# Tuning a nanobody against flagellar protein FlbD

The residue to look at first is an arginine on one of the strands of the target, flagellar protein FlbD from Bacillota. In the starting model, it meets a glutamate and a pair of tyrosines from the nanobody's CDR3 loop. All structures and binding changes here come from computed assessments of predicted interfaces, and none is measured.

Target sequence: MIQLTRINGKAFTLNALLIEQVEALPDTTISLTTGKKIIVKDTEYEVTKKTRAFYKEIGLFASNMTEKGAQDV

Starting nanobody: EVQLVESGGGVVQPGRSLRLSCAASGFTLSDYSNHWVRQAPGKGLEWIGNIDQGGNTEYNPSLKSLVTISRDDSTNTLYLQMNSLRAEDTAIYYCAREDPDYDELFGTYVYSYSWGKGTLVTVSS

Predicted starting complex, target first:
């Protein structure tokens, strides 16, 4: 999950797996796989950066989260 | 069919006041949180404020002294009163219905909006 900022300045948490497309129009518009569009104050760069970090995290967790987590304890 | 139609825009002199209207159809305004948002030429969206289901308002702190949001449930109409208009208030003004959507995977809400077409306000100095 990633933390983003609504147009009213309030923070919210988004499941980045729902992100289909990110555009600056001129505010950042996130098209969700659900068919919904949301607008955030985060820049396209900030959204992309957070999303890449999330995908890196779940790639590490998804491939061997249970086993890798146990090894590291 | 959800529709929001803004009106009341036009050319206005600095220092004057203007009231914008947003006529809603296909839903009841008091069932939702509804927002006013503006976009100046070449700029991003600027949130002005909202009025929630119970009639409680919140405002952008930078605009709070200049604007008032109200709702008339009998006509299903949202209003934005703007006072002491300045050239920097030139923008397209939108009303928007807040649509909360529940994400079952994370047990959290995301918020989308149903937008009106906008009404242009030009403050000519």
């Amino acid at each position: 999950m990633i933390q983003l900022t609504r147009i009213n300045g309030k923070a919210f948490t988004l499941n980045a797996l729902l992100i289909e497309q990110v555009e600056a129009l001129p505010d950042t518009t996130i098209s969700l796989t659900t068919g919904k569009k949301i607008i955030v104050k985060d820049t396209e760069y900030e959204v992309t950066k957070k999303t890449r970090a999330f995908y890196k995290e779940i790639g590490l967790f998804a491939s061997n989260m249970t086993e890798k987590g146990a090894q590291d304890v | 069919e959800v529709q929001l139609v803004e009106s009341g825009g036009g050319v206005v002199q600095p220092g004057r006041s203007l009231r914008l209207s947003c006529a809603a159809s296909g839903f009841t305004l008091s069932d939702y949180s509804n927002h006013w948002v503006r976009q100046a030429p070449g700029k991003g969206l600027e949130w002005i404020g909202n009025i929630d289901q119970g009639g409680n308002t919140e405002y952008n702190p930078s605009l709070k002294s200049l604007v008032t949001i109200s709702r008339d449930d009998s006509t299903n109409t949202l209003y934005l009163q703007m006072n002491s208009l300045r050239a920097e208030d030139t923008a397209i003004y939108y009303c928007a219905r807040e649509d909360p959507d529940y994400d079952e995977l994370f047990g959290t809400y995301v918020y989308s909006y149903s937008w009106g077409k906008g009404t242009l306000v030009t403050v000519s100095s």

Numbering runs sequentially along each chain, with no antibody scheme, and that arginine is target R6. Outside CDR3, the binder's framework residues L45, W47 and W115 lie against the target, and its CDR2 residue E58 forms a salt bridge with target K10. Each variant is compared with its parent, the best design up to that point.

## 1. F106N

Once F106N is made, the predicted interaction with FlbD stays about as it is in the parent. The CDR3 phenylalanine rests against target M1 and N15, while asparagine keeps only the M1 contact. The ring therefore seems dispensable in this setting, but nothing is gained and F106 stays.

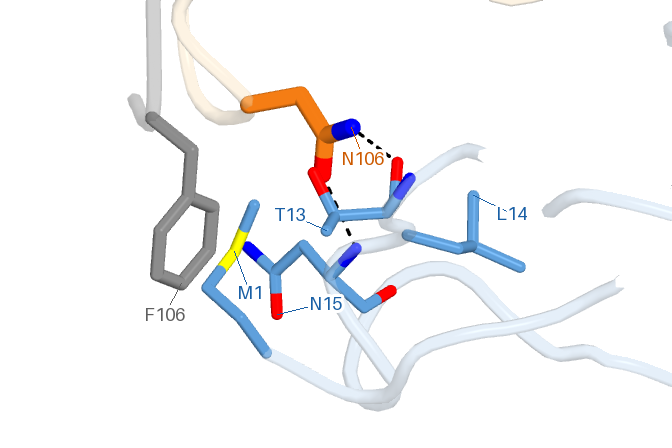
F106N beside target M1, T13, L14 and N15, with the old side chain in gray, the new one in orange and target residues in blue. These views use one predicted model apiece and draw its polar contacts as dashes; only those that persist from model to model count as bonds in the text.

## 2. Y111R

With Y111R present, the binder's hold is expected to loosen. The tyrosine lies against target R6, and the variant cannot be placed reliably on FlbD. Aromatic rings make good partners for arginine's flat, charged end, so a plausible reading is that the mutation trades this pairing for charge repulsion.

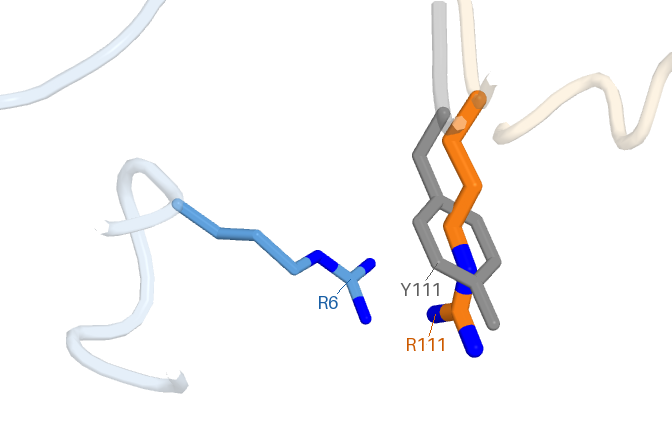
Y111R overlaid on the parent's pose, next to target R6.

## 3. F106V

F106V yields a binder predicted to grip less firmly than the parent. No dependable structure emerges to show what becomes of the contacts with target M1 and N15. Since asparagine is tolerated here, losing the ring is unlikely to be the whole story. Valine branches close to the backbone, which may suit this part of the loop poorly.

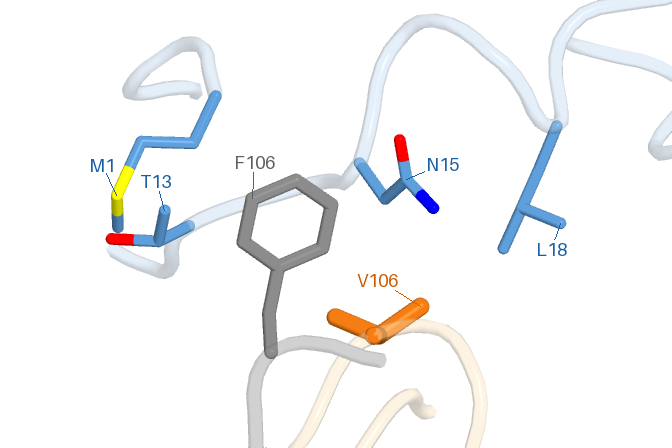
F106V overlaid on the parent's pose, with target M1, T13, N15 and L18.

## 4. Y111N

In models of the complex, the Y111N variant binds less favorably than the parent. Its placement is uncertain, but asparagine is probably too small to cover target R6 as tyrosine does. It also adds no charge, which suggests that the ring itself matters at this position.

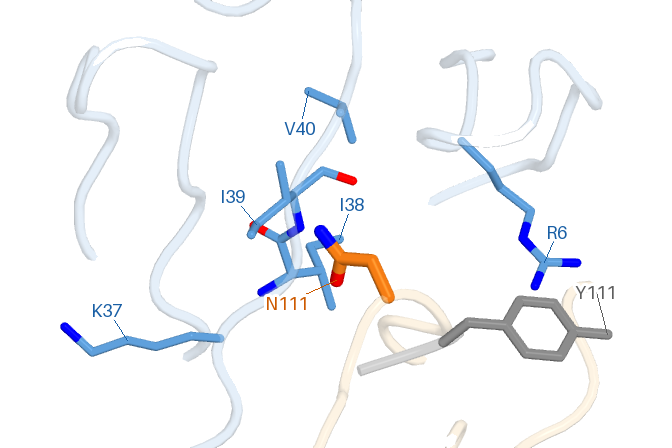
Y111N overlaid on the parent's pose, with target R6 and K37 through V40.

## 5. S112T

Once S112T is made, the computed interaction strengthens. Both serine and threonine sit against target K36, so the contacts alone don't explain the gain. Threonine's extra methyl group may fit more snugly along the lysine's hydrocarbon stem, or it may steady CDR3. This variant becomes the parent.

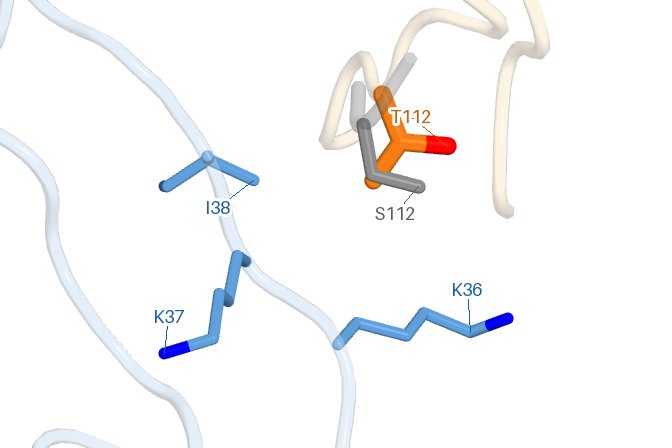
S112T beside target K36, K37 and I38.

## 6. T108I

With T108I in place, the modelled hold on FlbD loosens sharply. In the current parent, this CDR3 threonine leans on target M1, whereas the variant has no trustworthy bound arrangement. Isoleucine keeps the branching but replaces the hydroxyl with hydrocarbon bulk, so crowding or lost polarity could be responsible.

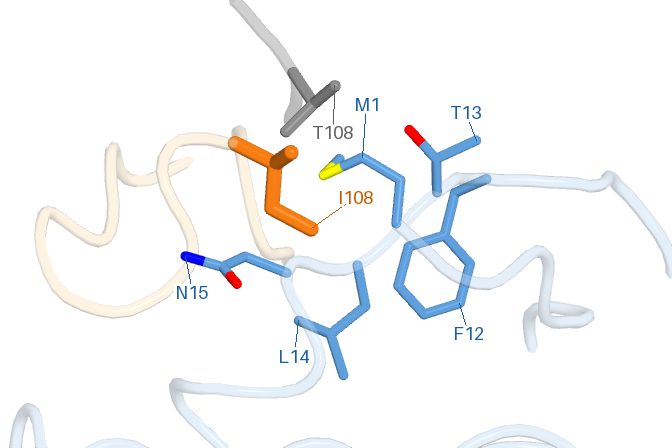
T108I overlaid on the parent's pose, with target M1 and F12 through N15.

## 7. Y111Q

Y111Q gives a binder whose predicted grip is far weaker than the parent's. The ring that lies on target R6 is gone, and the new complex is too uncertain to read. Glutamine reaches farther than asparagine yet is no substitute either, which points to a need for a broad aromatic face.

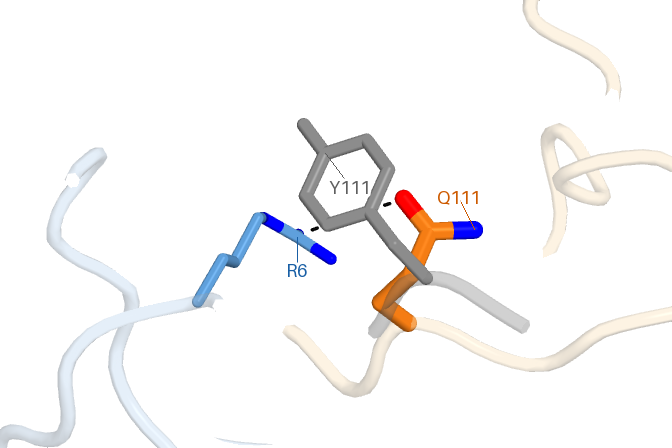
Y111Q next to target R6.

## 8. T108H

In the modelled complex, T108H binds less favorably than the parent. Histidine gives up threonine's packing against target M1 and only grazes target L14 and L18. Together with the isoleucine result, this suggests that the position suits a small side chain, as both polar and greasy larger ones do worse.

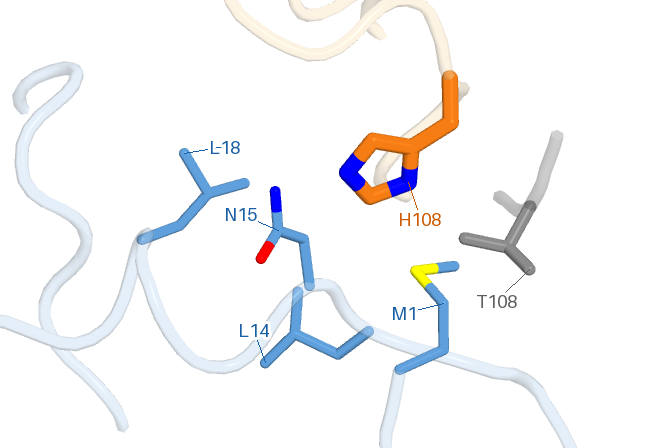
T108H with the parent overlaid on the variant's pose, near target M1, L14, N15 and L18.

## 9. D101Q

Once D101Q is made, the predicted interaction weakens. The CDR3 aspartate both touches target K36 and forms a salt bridge with it, while the variant's contacts cannot be assigned. Glutamine is neutral, longer and more flexible. It may simply fit badly beside the lysine, since this mutation doesn't separate shape from charge.

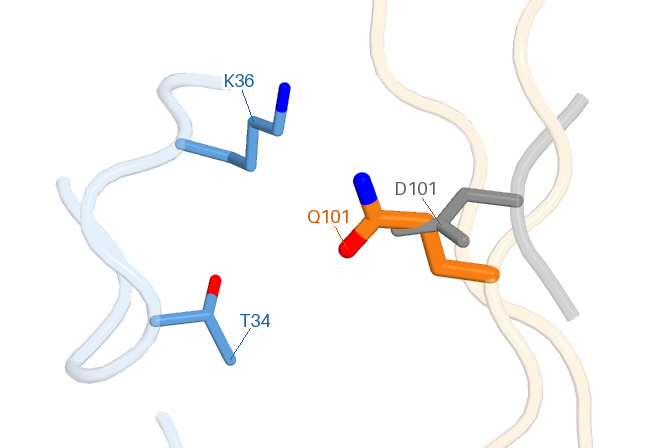
D101Q near target T34 and K36.

## 10. E98A

With E98A present, the binder's hold is expected to slacken greatly. E98, near the start of CDR3, forms a salt bridge with target R6, and the variant settles into no convincing position. Alanine has neither the charge nor the reach to replace it, so that ion pair is probably an anchor.

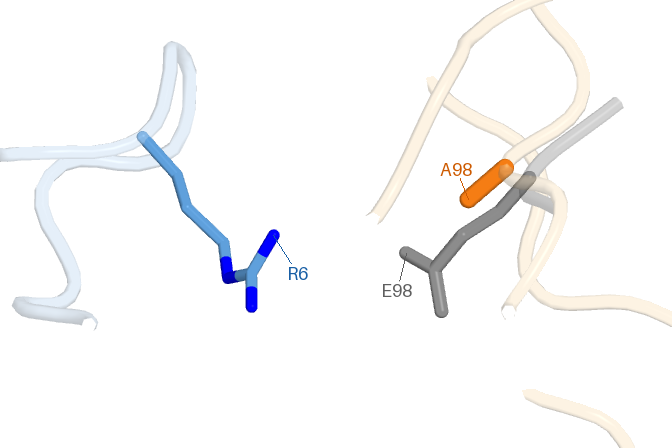
E98A next to target R6.

## 11. Y109D

Y109D produces a binder computed to grip less firmly than the parent. The tyrosine only brushes target F12 and T13, and the variant's placement is unreliable, so the contacts explain little. The ring may support the shape of CDR3, or a charge may be unwelcome here.

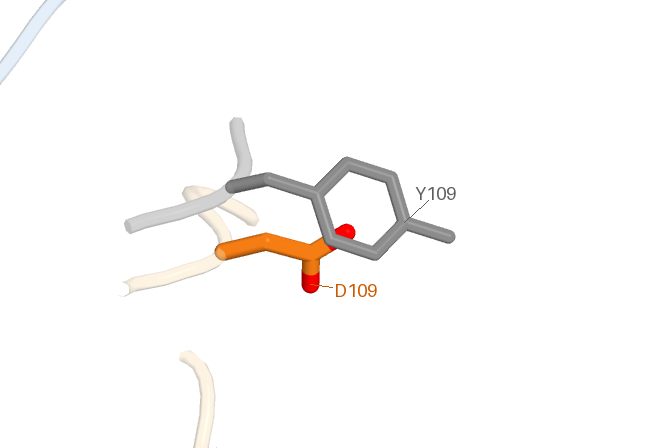
Y109D, with no target residue close enough to be drawn.

## 12. V110E + Y111Q + Y113I

In models of the complex, V110E + Y111Q + Y113I binds far less favorably than the parent. Beforehand, binder V110 skims the target's hydrophobic F12, L14 and I38, and binder Y111 covers target R6. Binder Y113 hydrogen-bonds to that arginine and rests on target I7.

No credible arrangement replaces these contacts. Y111Q is already very costly alone, so the other mutations can't be judged separately, although glutamate is chemically a poor match for a greasy patch.

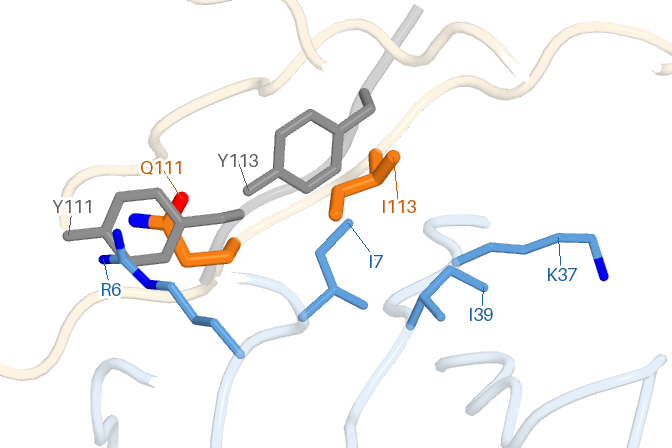
Y111Q and Y113I with target R6, I7, K37 and I39.

## 13. P100V + D103Y + Y111F

Once P100V + D103Y + Y111F is made, the predicted interaction strengthens. Binder position 100 has no consistent target contact before or after. At 103, an aspartate that hardly reaches target N15 and L18 becomes a tyrosine that packs against target L18 and T34 and hydrogen-bonds to the latter. Binder F111 keeps a ring on target R6 and also meets target F12.

The rest of the loop adjusts. Binder F106 gains a backbone hydrogen bond to target N15 and contact with target L18, while binder T108 hydrogen-bonds to the backbone of target T13. Both leave target M1, and binder D101 stops packing against target K36, though their salt bridge remains.

The tyrosine's longer reach is an appealing explanation, but no mutation is isolated here. All three pass into the new parent.

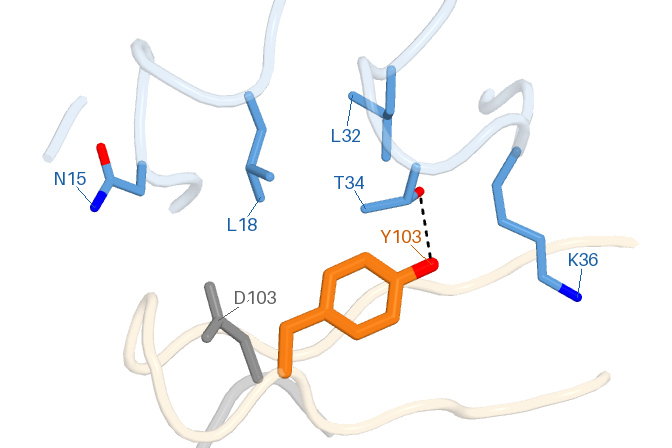
D103Y among target N15, L18, L32, T34 and K36.

## 14. L105G

With L105G in place, the modelled hold is about unchanged. Neither leucine nor glycine makes lasting contact with FlbD, so this CDR3 side chain appears to contribute little. The parent keeps L105.

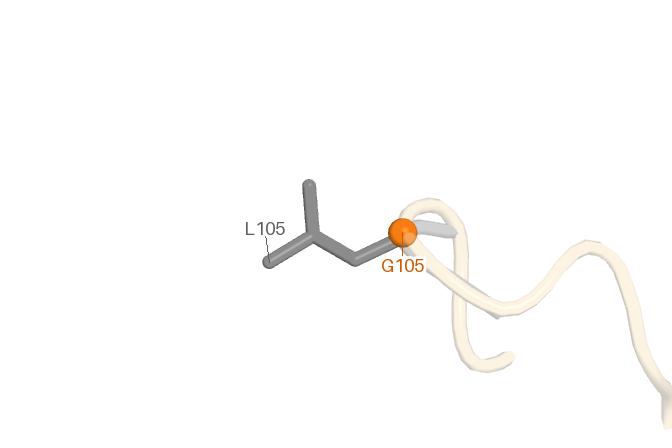
L105G, with no target residue near enough to show.

## 15. E98D + Y103M + Y109K

E98D + Y103M + Y109K yields a binder predicted to grip far less firmly than the parent. Its bound position is unresolved, so we can only reason from the old contacts. Aspartate may be too short to pair well with target R6, methionine lacks the hydroxyl for bonding to target T34, and lysine brings a charge near target F12 and T13. Any or all of these could matter.

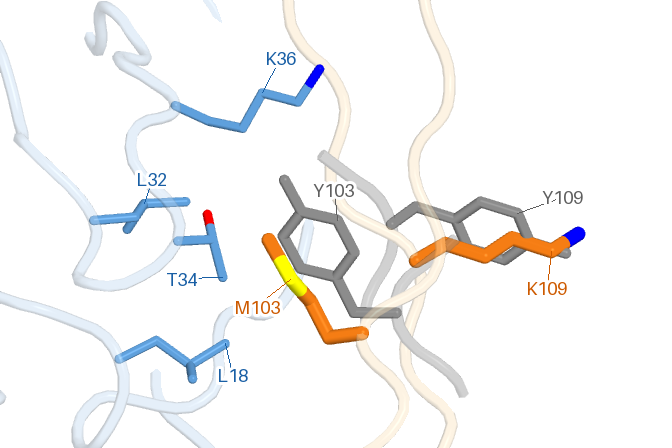
Y103M and Y109K with target L18, L32, T34 and K36.

## 16. D101T

In the modelled complex, D101T binds more favorably than the parent. Threonine replaces the salt bridge to target K36 with packing against it, and binder Y103 shifts its contact from target L18 to that same lysine.

A negative charge is evidently not required here. An exposed salt bridge can be worth little, and compact threonine may fit the lysine's stem better than glutamine does, although those two mutations are made in different parents. D101T is carried forward.

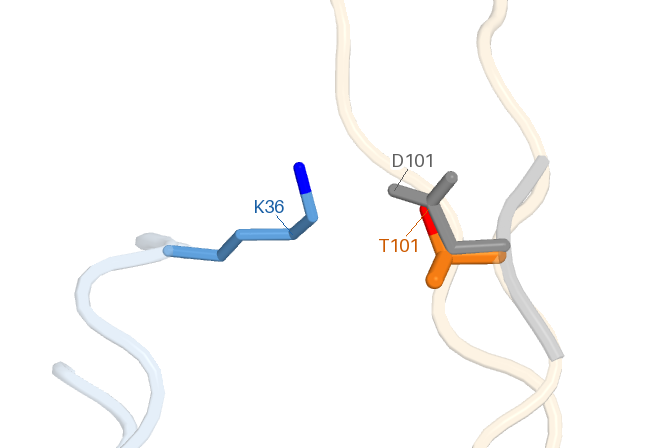
D101T beside target K36.

## 17. F106P + Y109D + F111Y

Once F106P + Y109D + F111Y is made, the computed interaction is badly undermined. Proline at 106 loses the backbone hydrogen bond to target N15 and the packing against target N15 and L18. Binder D109, like the tyrosine before it, only skims target F12 and T13. Binder Y111 stays on target R6 but gives up target F12.

Elsewhere, binder Y103 lets go of target T34 and K36, and a new main-chain hydrogen bond between binder G107 and target T13 doesn't make up the difference. Proline may be reshaping the loop, but Y109D is also unfavorable alone, so the loss can't be pinned on one mutation.

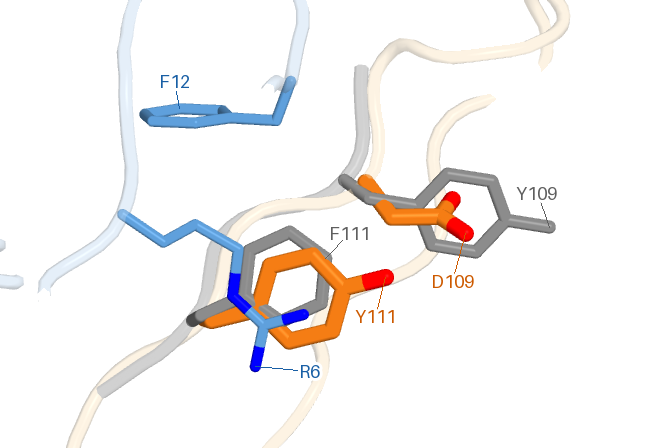
F111Y and Y109D with target R6 and F12.

## 18. V110T

With V110T present, the binder's hold is expected to loosen. Valine and threonine both rest against target L32, so the contacts don't distinguish them. Their shapes are nearly the same, which suggests that the cost lies in putting a hydroxyl against a hydrophobic surface. V110 stays.

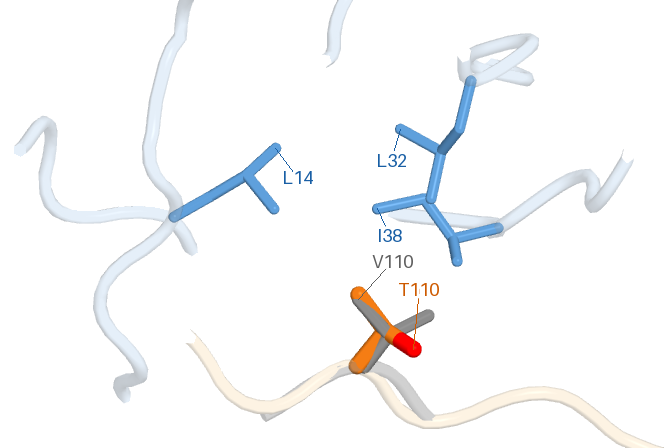
V110T among target L14, L32 and I38.

## The resulting design

The best design overall is variant 16, which carries P100V + D101T + D103Y + Y111F + S112T. It is predicted to bind far better than the starting nanobody, with moderate confidence in the modelled interface.

Final sequence: EVQLVESGGGVVQPGRSLRLSCAASGFTLSDYSNHWVRQAPGKGLEWIGNIDQGGNTEYNPSLKSLVTISRDDSTNTLYLQMNSLRAEDTAIYYCAREDVTYYELFGTYVFTYSWGKGTLVTVSS

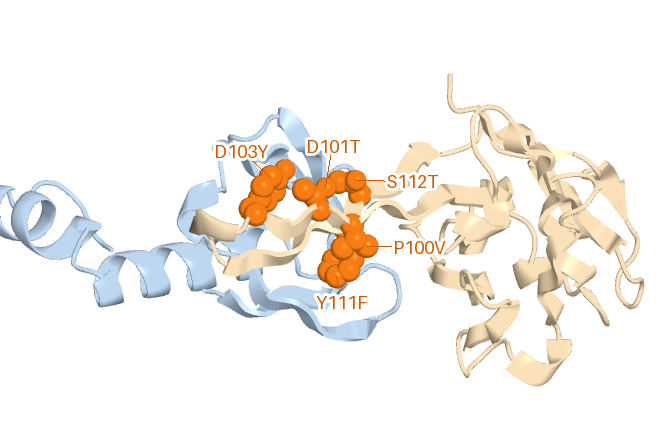
The whole final complex, with FlbD in pale blue, the nanobody in pale orange and side chains that differ from the start as orange spheres.

## What FlbD wants from a binder

Around target R6, the predictions favor a glutamate at binder position 98 for the salt bridge and an aromatic ring at 111. Phenylalanine there also reaches target F12, though its advantage over tyrosine is never isolated.

At target K36, they favor compact side chains that pack, with threonine helping individually at binder positions 101 and 112. Binder Y103 joins that cluster and hydrogen-bonds to target T34, but its support comes only from combined mutations.

Along target T13 to N15, the preferred design has a small threonine at binder 108 and a backbone hydrogen bond from binder 106. Hydrophobic valine suits binder 110, against target L32. The binder's L45, W47 and E58 keep their contacts but are never varied, and its Y113 ends up resting on target I7.

The predictions argue against removing the acid at binder position 98, putting non-aromatic polar residues at 111, enlarging 108 or making 110 polar. They also disfavor glutamine at 101, aspartate at 109, and valine or possibly proline at 106.